Designing a minibinder against a bacterial ABC transporter protein

Our target is the ATP-binding protein of a nitrate/sulfonate/bicarbonate ABC transporter from Lactobacillaceae.

Target sequence: MKKAVLLDVDHVSKSFILSKQRQSELILEAVSLQVQTHQFISIIGSSGVGKSTLLRMIAGIIRPSYGAITFDGNLVTAPNRRMSMVFQNFALFPWLTVRQNIMFGLESQLNSDCQYVDNQIDNLINLIGLKGLKNAYPYELSGGMKQRVGFARALAVEPELLLLDEPFSALDVLTGQRLGQDLITLWERRKFKMQAIVLITHNISEAVRLSDVIYVLGGKPAQIMNTYQIKTPRNQRTEQQIWAKTMAITDQFKRDMNEMRGD

Starting minibinder: SKKQKKIQKLPKNFPRSGNDELFNLAADMLKEGEKMSKKEKKDYIKEVREDPLFKEVMENASPEDRKVMEEFFKLFLEPDD

Backbone model:
Amino acid sequence: MKKAVLLDVDHVSKSFILSKQRQSELILEAVSLQVQTHQFISIIGSSGVGKSTLLRMIAGIIRPSYGAITFDGNLVTAPNRRMSMVFQNFALFPWLTVRQNIMFGLESQLNSDCQYVDNQIDNLINLIGLKGLKNAYPYELSGGMKQRVGFARALAVEPELLLLDEPFSALDVLTGQRLGQDLITLWERRKFKMQAIVLITHNISEAVRLSDVIYVLGGKPAQIMNTYQIKTPRNQRTEQQIWAKTMAITDQFKRDMNEMRGD
Amino acid sequence: SKKQKKIQKLPKNFPRSGNDELFNLAADMLKEGEKMSKKEKKDYIKEVREDPLFKEVMENASPEDRKVMEEFFKLFLEPDD
Repeated sequence: MKKAVLLDVDHVSKSFILSKQRQSELILEAVSLQVQTHQFISIIGSSGVGKSTLLRMIAGIIRPSYGAITFDGNLVTAPNRRMSMVFQNFALFPWLTVRQNIMFGLESQLNSDCQYVDNQIDNLINLIGLKGLKNAYPYELSGGMKQRVGFARALAVEPELLLLDEPFSALDVLTGQRLGQDLITLWERRKFKMQAIVLITHNISEAVRLSDVIYVLGGKPAQIMNTYQIKTPRNQRTEQQIWAKTMAITDQFKRDMNEMRGD
Repeated sequence: SKKQKKIQKLPKNFPRSGNDELFNLAADMLKEGEKMSKKEKKDYIKEVREDPLFKEVMENASPEDRKVMEEFFKLFLEPDD
């Protein structure tokens, strides 16, 4: 059965005008990628290369300077509720509890059954490993706990496309891997309405562990330098296979960066 | 607790239209503003408005979201009770 293209980024370029110098800076040039339904993709690259700018364009938060982005066959021109974004730099309302922070987005979508909402929130709190803390306030949480609450808030609105900007960066390795695995397990069991996930990360091992396709963004202005497909199902990826693929991608990335620097 | 005494007012329709950027920005400003004087908050709003990313975000935002964000800036500057 042919999988439908859910997200199409078609030769997208982005420039910003620097207000003080009135100069244009080209950040991304002719970036193309596709996300199919039921696909997990990652975008990797150096910090500051333009990954978050690309993600904001996918989300409709800002517009491309050239090219087009389509979602479910429609041009992306504005933010919409079918997508949800987890920011690297999370923020919680300090006067709201964990539960209330997660629920905040839901009020815009629901005048609905309080029992259903309570059950959904409880399930999300369990997923992020904060059971027993639903009535805690942000000052009682570590940075990693706050990041996980932000994750739950993004999931609570039941998006069709989940956009993750360095979502595990404040977590220790084992906690991040467990959260990622739990999300994937539930997603593959169709426990979420999400049709696809886009992950931005600088952590190549994380991308190899979770993704079906990995795009490497690099250069100045940034372009897609490489694309890797990981055909092994996630539940069949051994630690040895993940390590070997991580090293291969890392070595290629280093070679590509050295070539650019050497010239 | 001491951290629970202050309740910051938000606009009723505060970016619930799916504009996660404006939502996250407002939450971040409230966190950073906890220790700011009114003068510092005015300077902070000025810096936010001059940021090229913010300008593009607001330019692409709906009229409703732009109005809500301007109301947020007003509430951000209001003195405590």

Every structure and every change in binding we discuss is computed, not measured.

1. We evaluate Tyr44Leu/Leu53Glu in the starting binder, and the predicted effect on binding is strongly unfavorable. Tyr44, in helix 3, has no steady contact to lose, but Leu53, in helix 4, rests against the target's Phe16, Arg56 and Ile62. The mutant cannot be placed reliably on the target. A charge may suit that largely greasy patch poorly, though losing the tyrosine could also disturb the binder's fold.

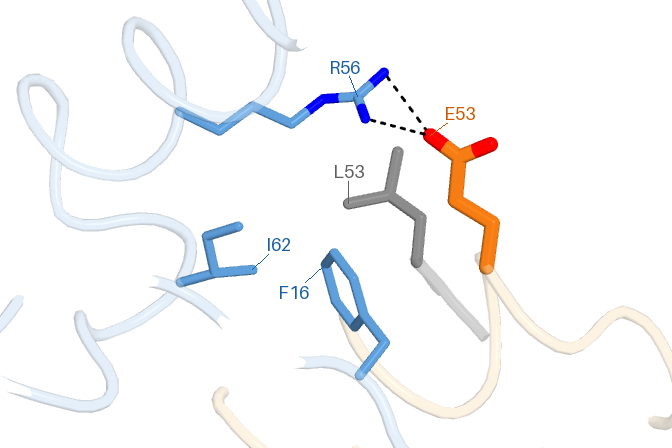
Leu53Glu beside Phe16, Arg56 and Ile62, with the old side chain gray, the new one orange and target residues blue. In every panel, a dashed line is a polar contact in that particular model; the discussion ignores those that don't recur across predictions.

2. When Glu21Val/Ala27Leu enters the incumbent, our best design so far and still the starting one, predicted binding weakens. In helix 2, Glu21 forms a salt bridge with the target's Arg56 and touches Ile61 and Phe87; valine merely leans on Arg56. Leu27 adds the target's Leu92 to alanine's partners, Ala91 and Phe93. The binder's Asp20 takes over the salt bridge but loses its backbone hydrogen bond to the target's Met85, apparently a poor trade.

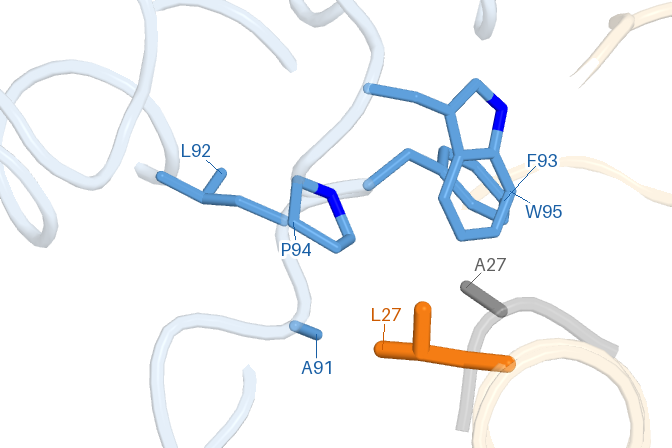
Ala27Leu with the target's Ala91, Leu92, Phe93, Pro94 and Trp95.

3. With Asn19Ala/Glu21Phe applied, binding is expected to fall. The binder settles into a different pose: loop residue 19 leaves the target's Pro79 for Phe104, and Phe21 retains only Ile61. Phenylalanine cannot pair with the charge of Arg56, so the original pose may have lost an anchor.

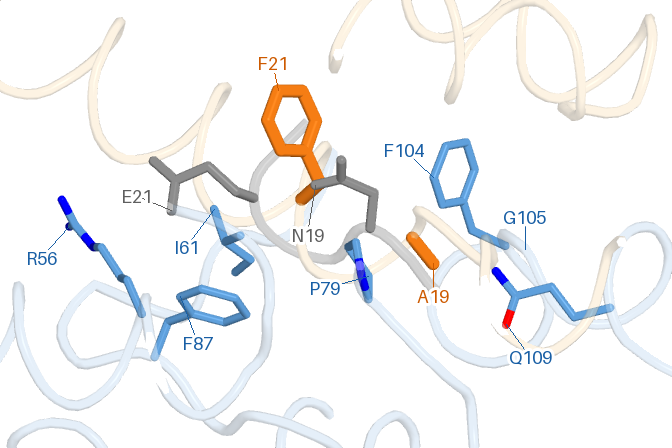
Glu21Phe and Asn19Ala with target residues including Arg56, Ile61, Pro79, Phe87 and Phe104.

4. For Glu56Asp/Asn60Met, both in helix 4, the computed verdict is strongly unfavorable. Asp56 preserves glutamate's salt bridge to the target's Lys14 and its contacts with Phe16 and Ile62. Asn60, however, hydrogen-bonds to the target's Arg63 and to the backbone of Gly60 and Thr77. Methionine touches more residues yet makes none of those bonds, which is the likelier problem. Farther off, the binder's Phe14 and Leu30 each lose an aromatic partner.

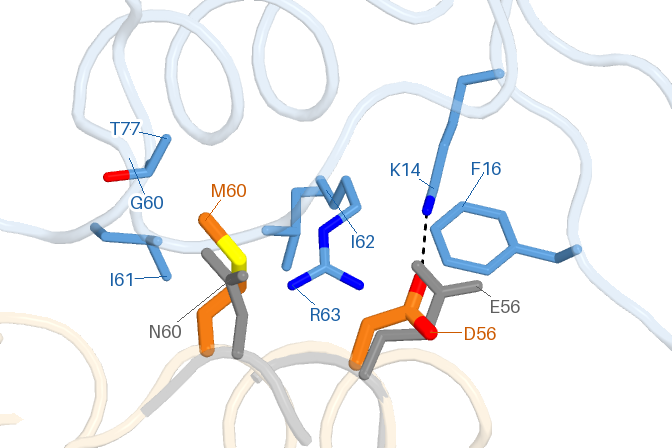
Asn60Met and Glu56Asp with target residues including Lys14, Phe16, Gly60, Arg63 and Thr77.

5. Introducing Gln4Arg/Leu30Val improves predicted binding. In helix 1, Gln4 only grazes the target's Tyr139, whereas the longer arginine hydrogen-bonds to Tyr137. In helix 2, shortening Leu30 to valine exchanges the target's Phe93 for Pro94 while retaining Trp95. Either the new bond or a snugger nonpolar fit could be responsible. We carry both replacements forward in the new incumbent.

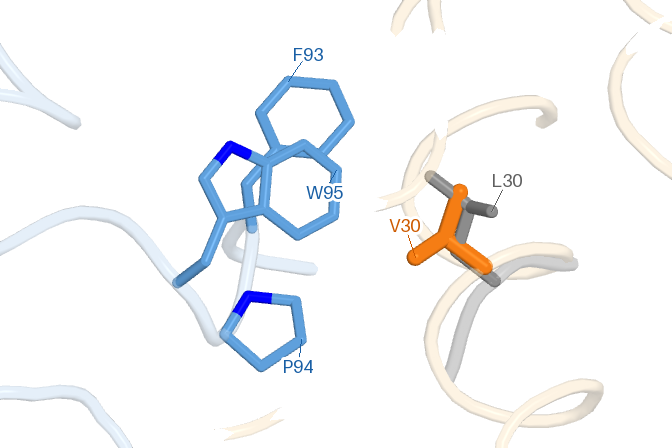
Leu30Val with the target's Phe93, Pro94 and Trp95.

6. With Asn19Val/Glu21Gln in place, modelled binding drops sharply. No dependable pose emerges, so we can only consider what was there before: Asn19 against the target's Pro79, and Glu21 paired with Arg56. Glutamine has nearly glutamate's shape without its charge, which suggests that the charge matters, although a branched valine might also strain the loop.

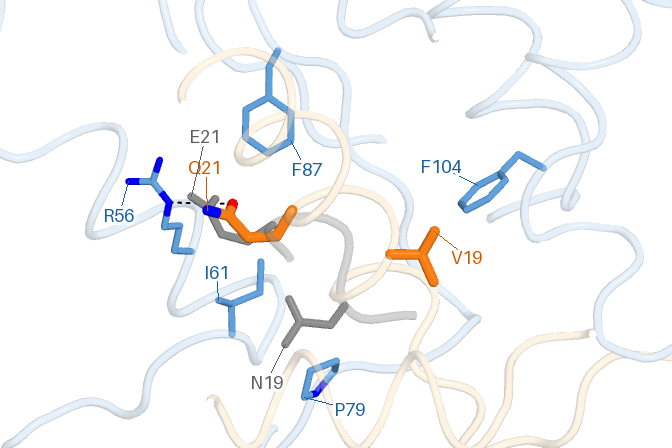
Glu21Gln and Asn19Val with the target's Arg56, Ile61, Pro79, Phe87 and Phe104.

7. We assess Leu10Ala/Gly18Ala, and the prediction is unfavorable. Leu10, in helix 1, spans the target's Phe93, Trp95 and Phe104; alanine no longer reaches Phe104. In the loop, Ala18 sits against the target's Pro79 and Asn80, which glycine only brushes. The binder's Asn24 also loses its bond to the target's Asn89 backbone, and Glu34 its contact with Pro94. Thinner coverage of the aromatic rings or a stiffer loop could explain the result.

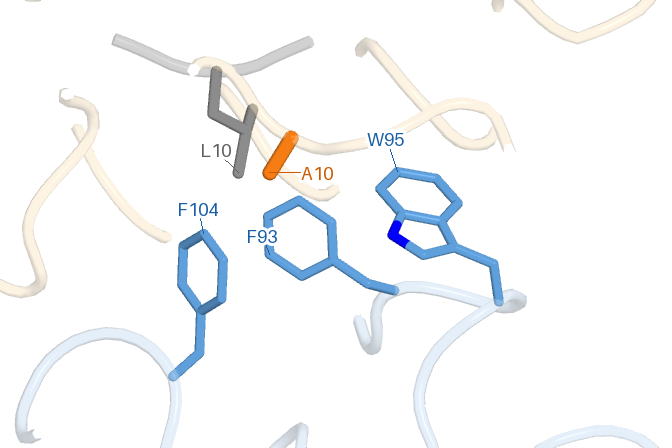
Leu10Ala with the target's Phe93, Trp95 and Phe104.

8. When Phe23Leu/Leu53Val goes into the incumbent, predicted binding is essentially unchanged. Leu23, in helix 2, still meets the target's Phe93 and Phe104 but gives up Arg153. Val53 holds on to the target's Phe16 and Arg56 but not Ile62. Both sites seem to accept a somewhat smaller hydrophobic side chain. With nothing gained, the incumbent stays.

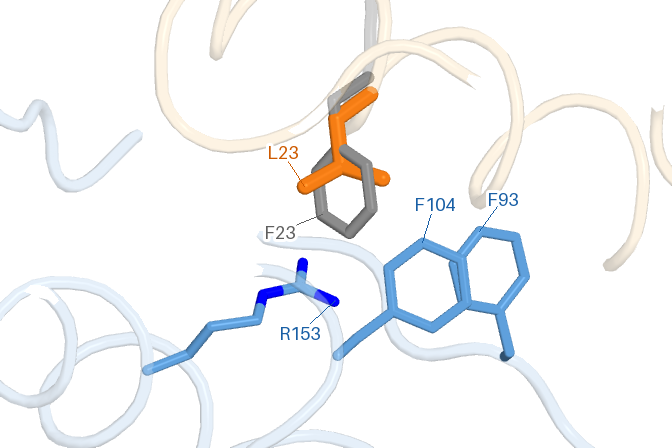
Phe23Leu with the target's Phe93, Phe104 and Arg153.

9. With Val30Ala/Asn60Glu applied, we expect much weaker binding. The model finds no convincing arrangement for the complex. Alanine offers less surface than Val30 to the target's Pro94 and Trp95. Glutamate might seem a natural partner for the target's Arg63, but, like methionine, it lacks the amide with which Asn60 can donate hydrogen bonds to backbone carbonyls. That may be the common thread.

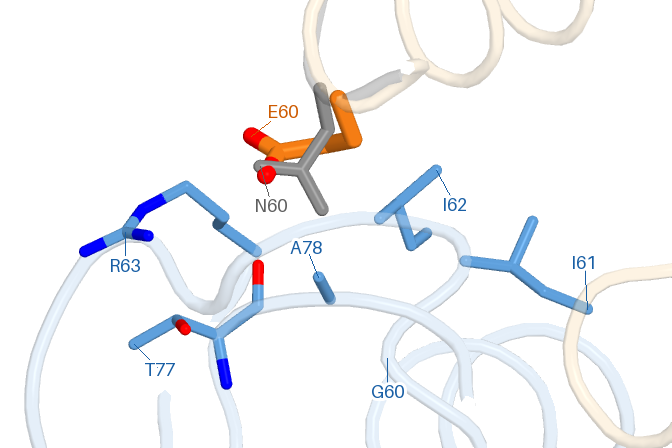
Asn60Glu, overlaid on the earlier design's pose, with target residues including Gly60, Arg63 and Thr77.

10. For Ala27Leu/Val57Ile, the computed call is unfavorable. Leu27 again adds the target's Leu92 to Ala91 and Phe93, while Ile57, in helix 4, touches Ile61 just as valine does. The contacts alone do not explain the decline. Both mutants carrying Leu27 fare worse, so crowding is plausible, but neither tests it alone.

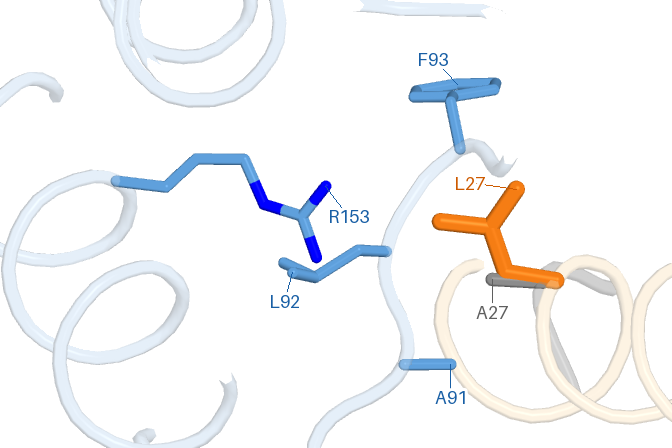
Ala27Leu with the target's Ala91, Leu92, Phe93 and Arg153.

11. Putting Phe23Ile/Glu34Lys into the incumbent greatly weakens predicted binding. Phe23 lies against the target's Phe93, Phe104 and Arg153, and Glu34, later in helix 2, against Pro94; the mutant's position is too uncertain to give new contacts. Since leucine is tolerated at 23, losing the ring is probably not the whole story. Isoleucine's branching near the backbone may fit badly, or the charge reversal at 34 may be costly.

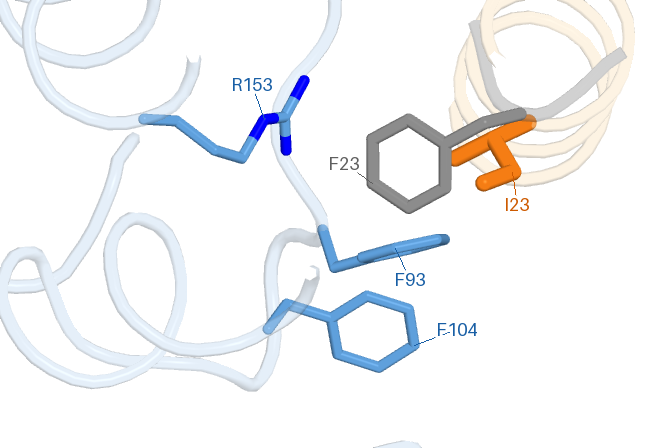
Phe23Ile, overlaid on the earlier design's pose, with the target's Phe93, Phe104 and Arg153.

12. With Phe14Val/Glu21Pro applied, computed binding is heavily reduced. Here too, no trustworthy pose is found. Phe14, in helix 1, only skims the target's Phe93 and Phe104, though it might support the binder's fold. Proline at 21 removes the charge that pairs with the target's Arg56 and could distort helix 2 as well.

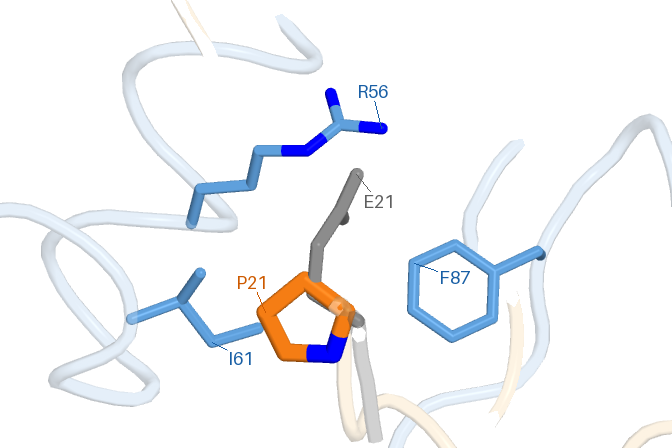
Glu21Pro, overlaid on the earlier design's pose, with the target's Arg56, Ile61 and Phe87.

13. We evaluate Lys12Tyr/Pro15Ser, both in helix 1, and the predicted effect is favorable. Lys12 has no lasting partner, whereas tyrosine lies against the target's Phe104. Pro15 simply touches Phe104; serine hydrogen-bonds to that residue's backbone, and to the target's Arg81 through both its side chain and its own backbone. Nearby, the binder's Arg4 gains Trp95 and Pro11 gains Phe93, as Gln8 and Leu10 lose those respective contacts. Added packing, new bonds or the removal of proline could each help. This mutant becomes the incumbent.

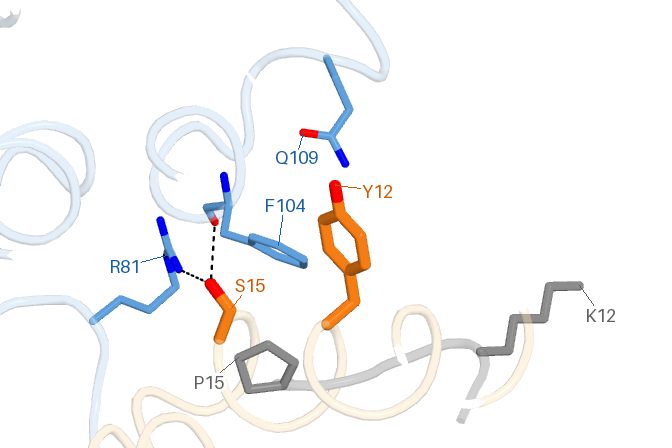
Pro15Ser and Lys12Tyr with the target's Arg81, Phe104 and Gln109.

14. When Tyr12Gln/Ser15Glu is introduced, predicted binding stays about the same. Gln12 maintains tyrosine's contact with the target's Phe104, and Glu15 also rests there, without serine's hydrogen bonds. So neither the ring nor those bonds appear essential. The previous gain may owe more to reaching Phe104 from position 12 or to removing proline. We retain Tyr12 and Ser15.

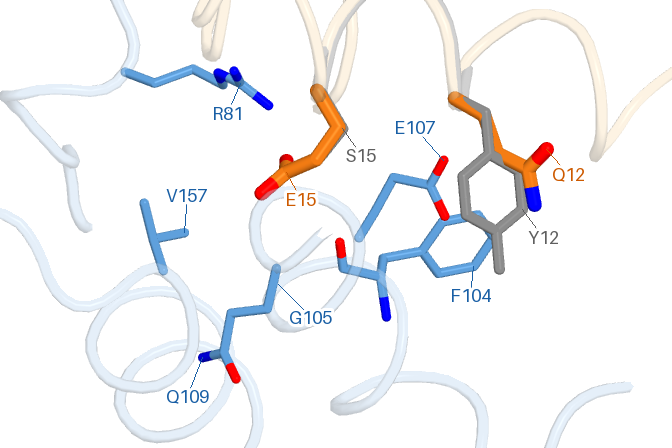
Ser15Glu and Tyr12Gln with target residues including Arg81, Phe104, Glu107 and Gln109.

The best design overall is therefore mutant 13, carrying Gln4Arg/Lys12Tyr/Pro15Ser/Leu30Val. It is predicted to bind far better than the starting design, with a confidently modelled interface.

Final sequence: SKKRKKIQKLPYNFSRSGNDELFNLAADMVKEGEKMSKKEKKDYIKEVREDPLFKEVMENASPEDRKVMEEFFKLFLEPDD

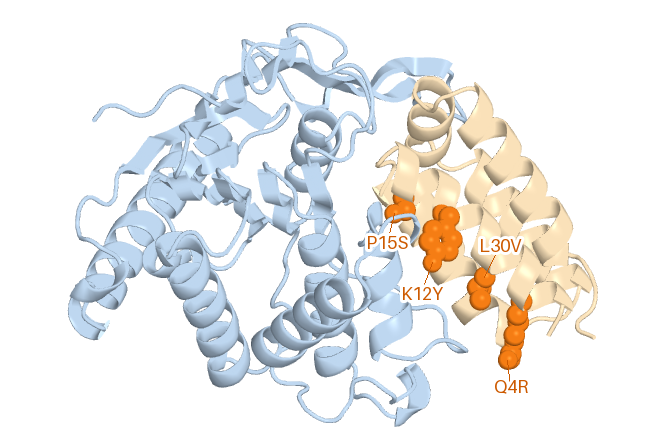
The whole final complex, with the target pale blue, the binder pale orange and side chains that differ from the start as orange spheres.

So what does this target want? Remembering that every replacement was tested as one of a pair, the predictions favor covering its Phe93, Pro94, Trp95 and Phe104 with helices 1 and 2. On the binder, that means phenylalanine or leucine at 23, a small alanine at 27 and valine at 30. Arg4 and Ile7 cover the target's Trp95, while tyrosine or glutamine at 12, with serine or glutamate at 15, meets Phe104. In helix 4, leucine or valine at 53 and valine at 57 suit the patch around the target's Phe16, Ile61 and Ile62.

The predictions also favor specific polar anchors. The binder's Glu21 pairs with the target's Arg56, and an acid at 56 pairs with Lys14. The binder's Asp20, Asn24 and Asn60 hydrogen-bond to exposed target backbone.

Above all, they argue against removing the charge at binder position 21 or the asparagine at 60, since every mutant that does so fares worse. More tentatively, they discourage bulk at 27, a charge at 53, isoleucine at 23, and trimming 10 or 30 to alanine.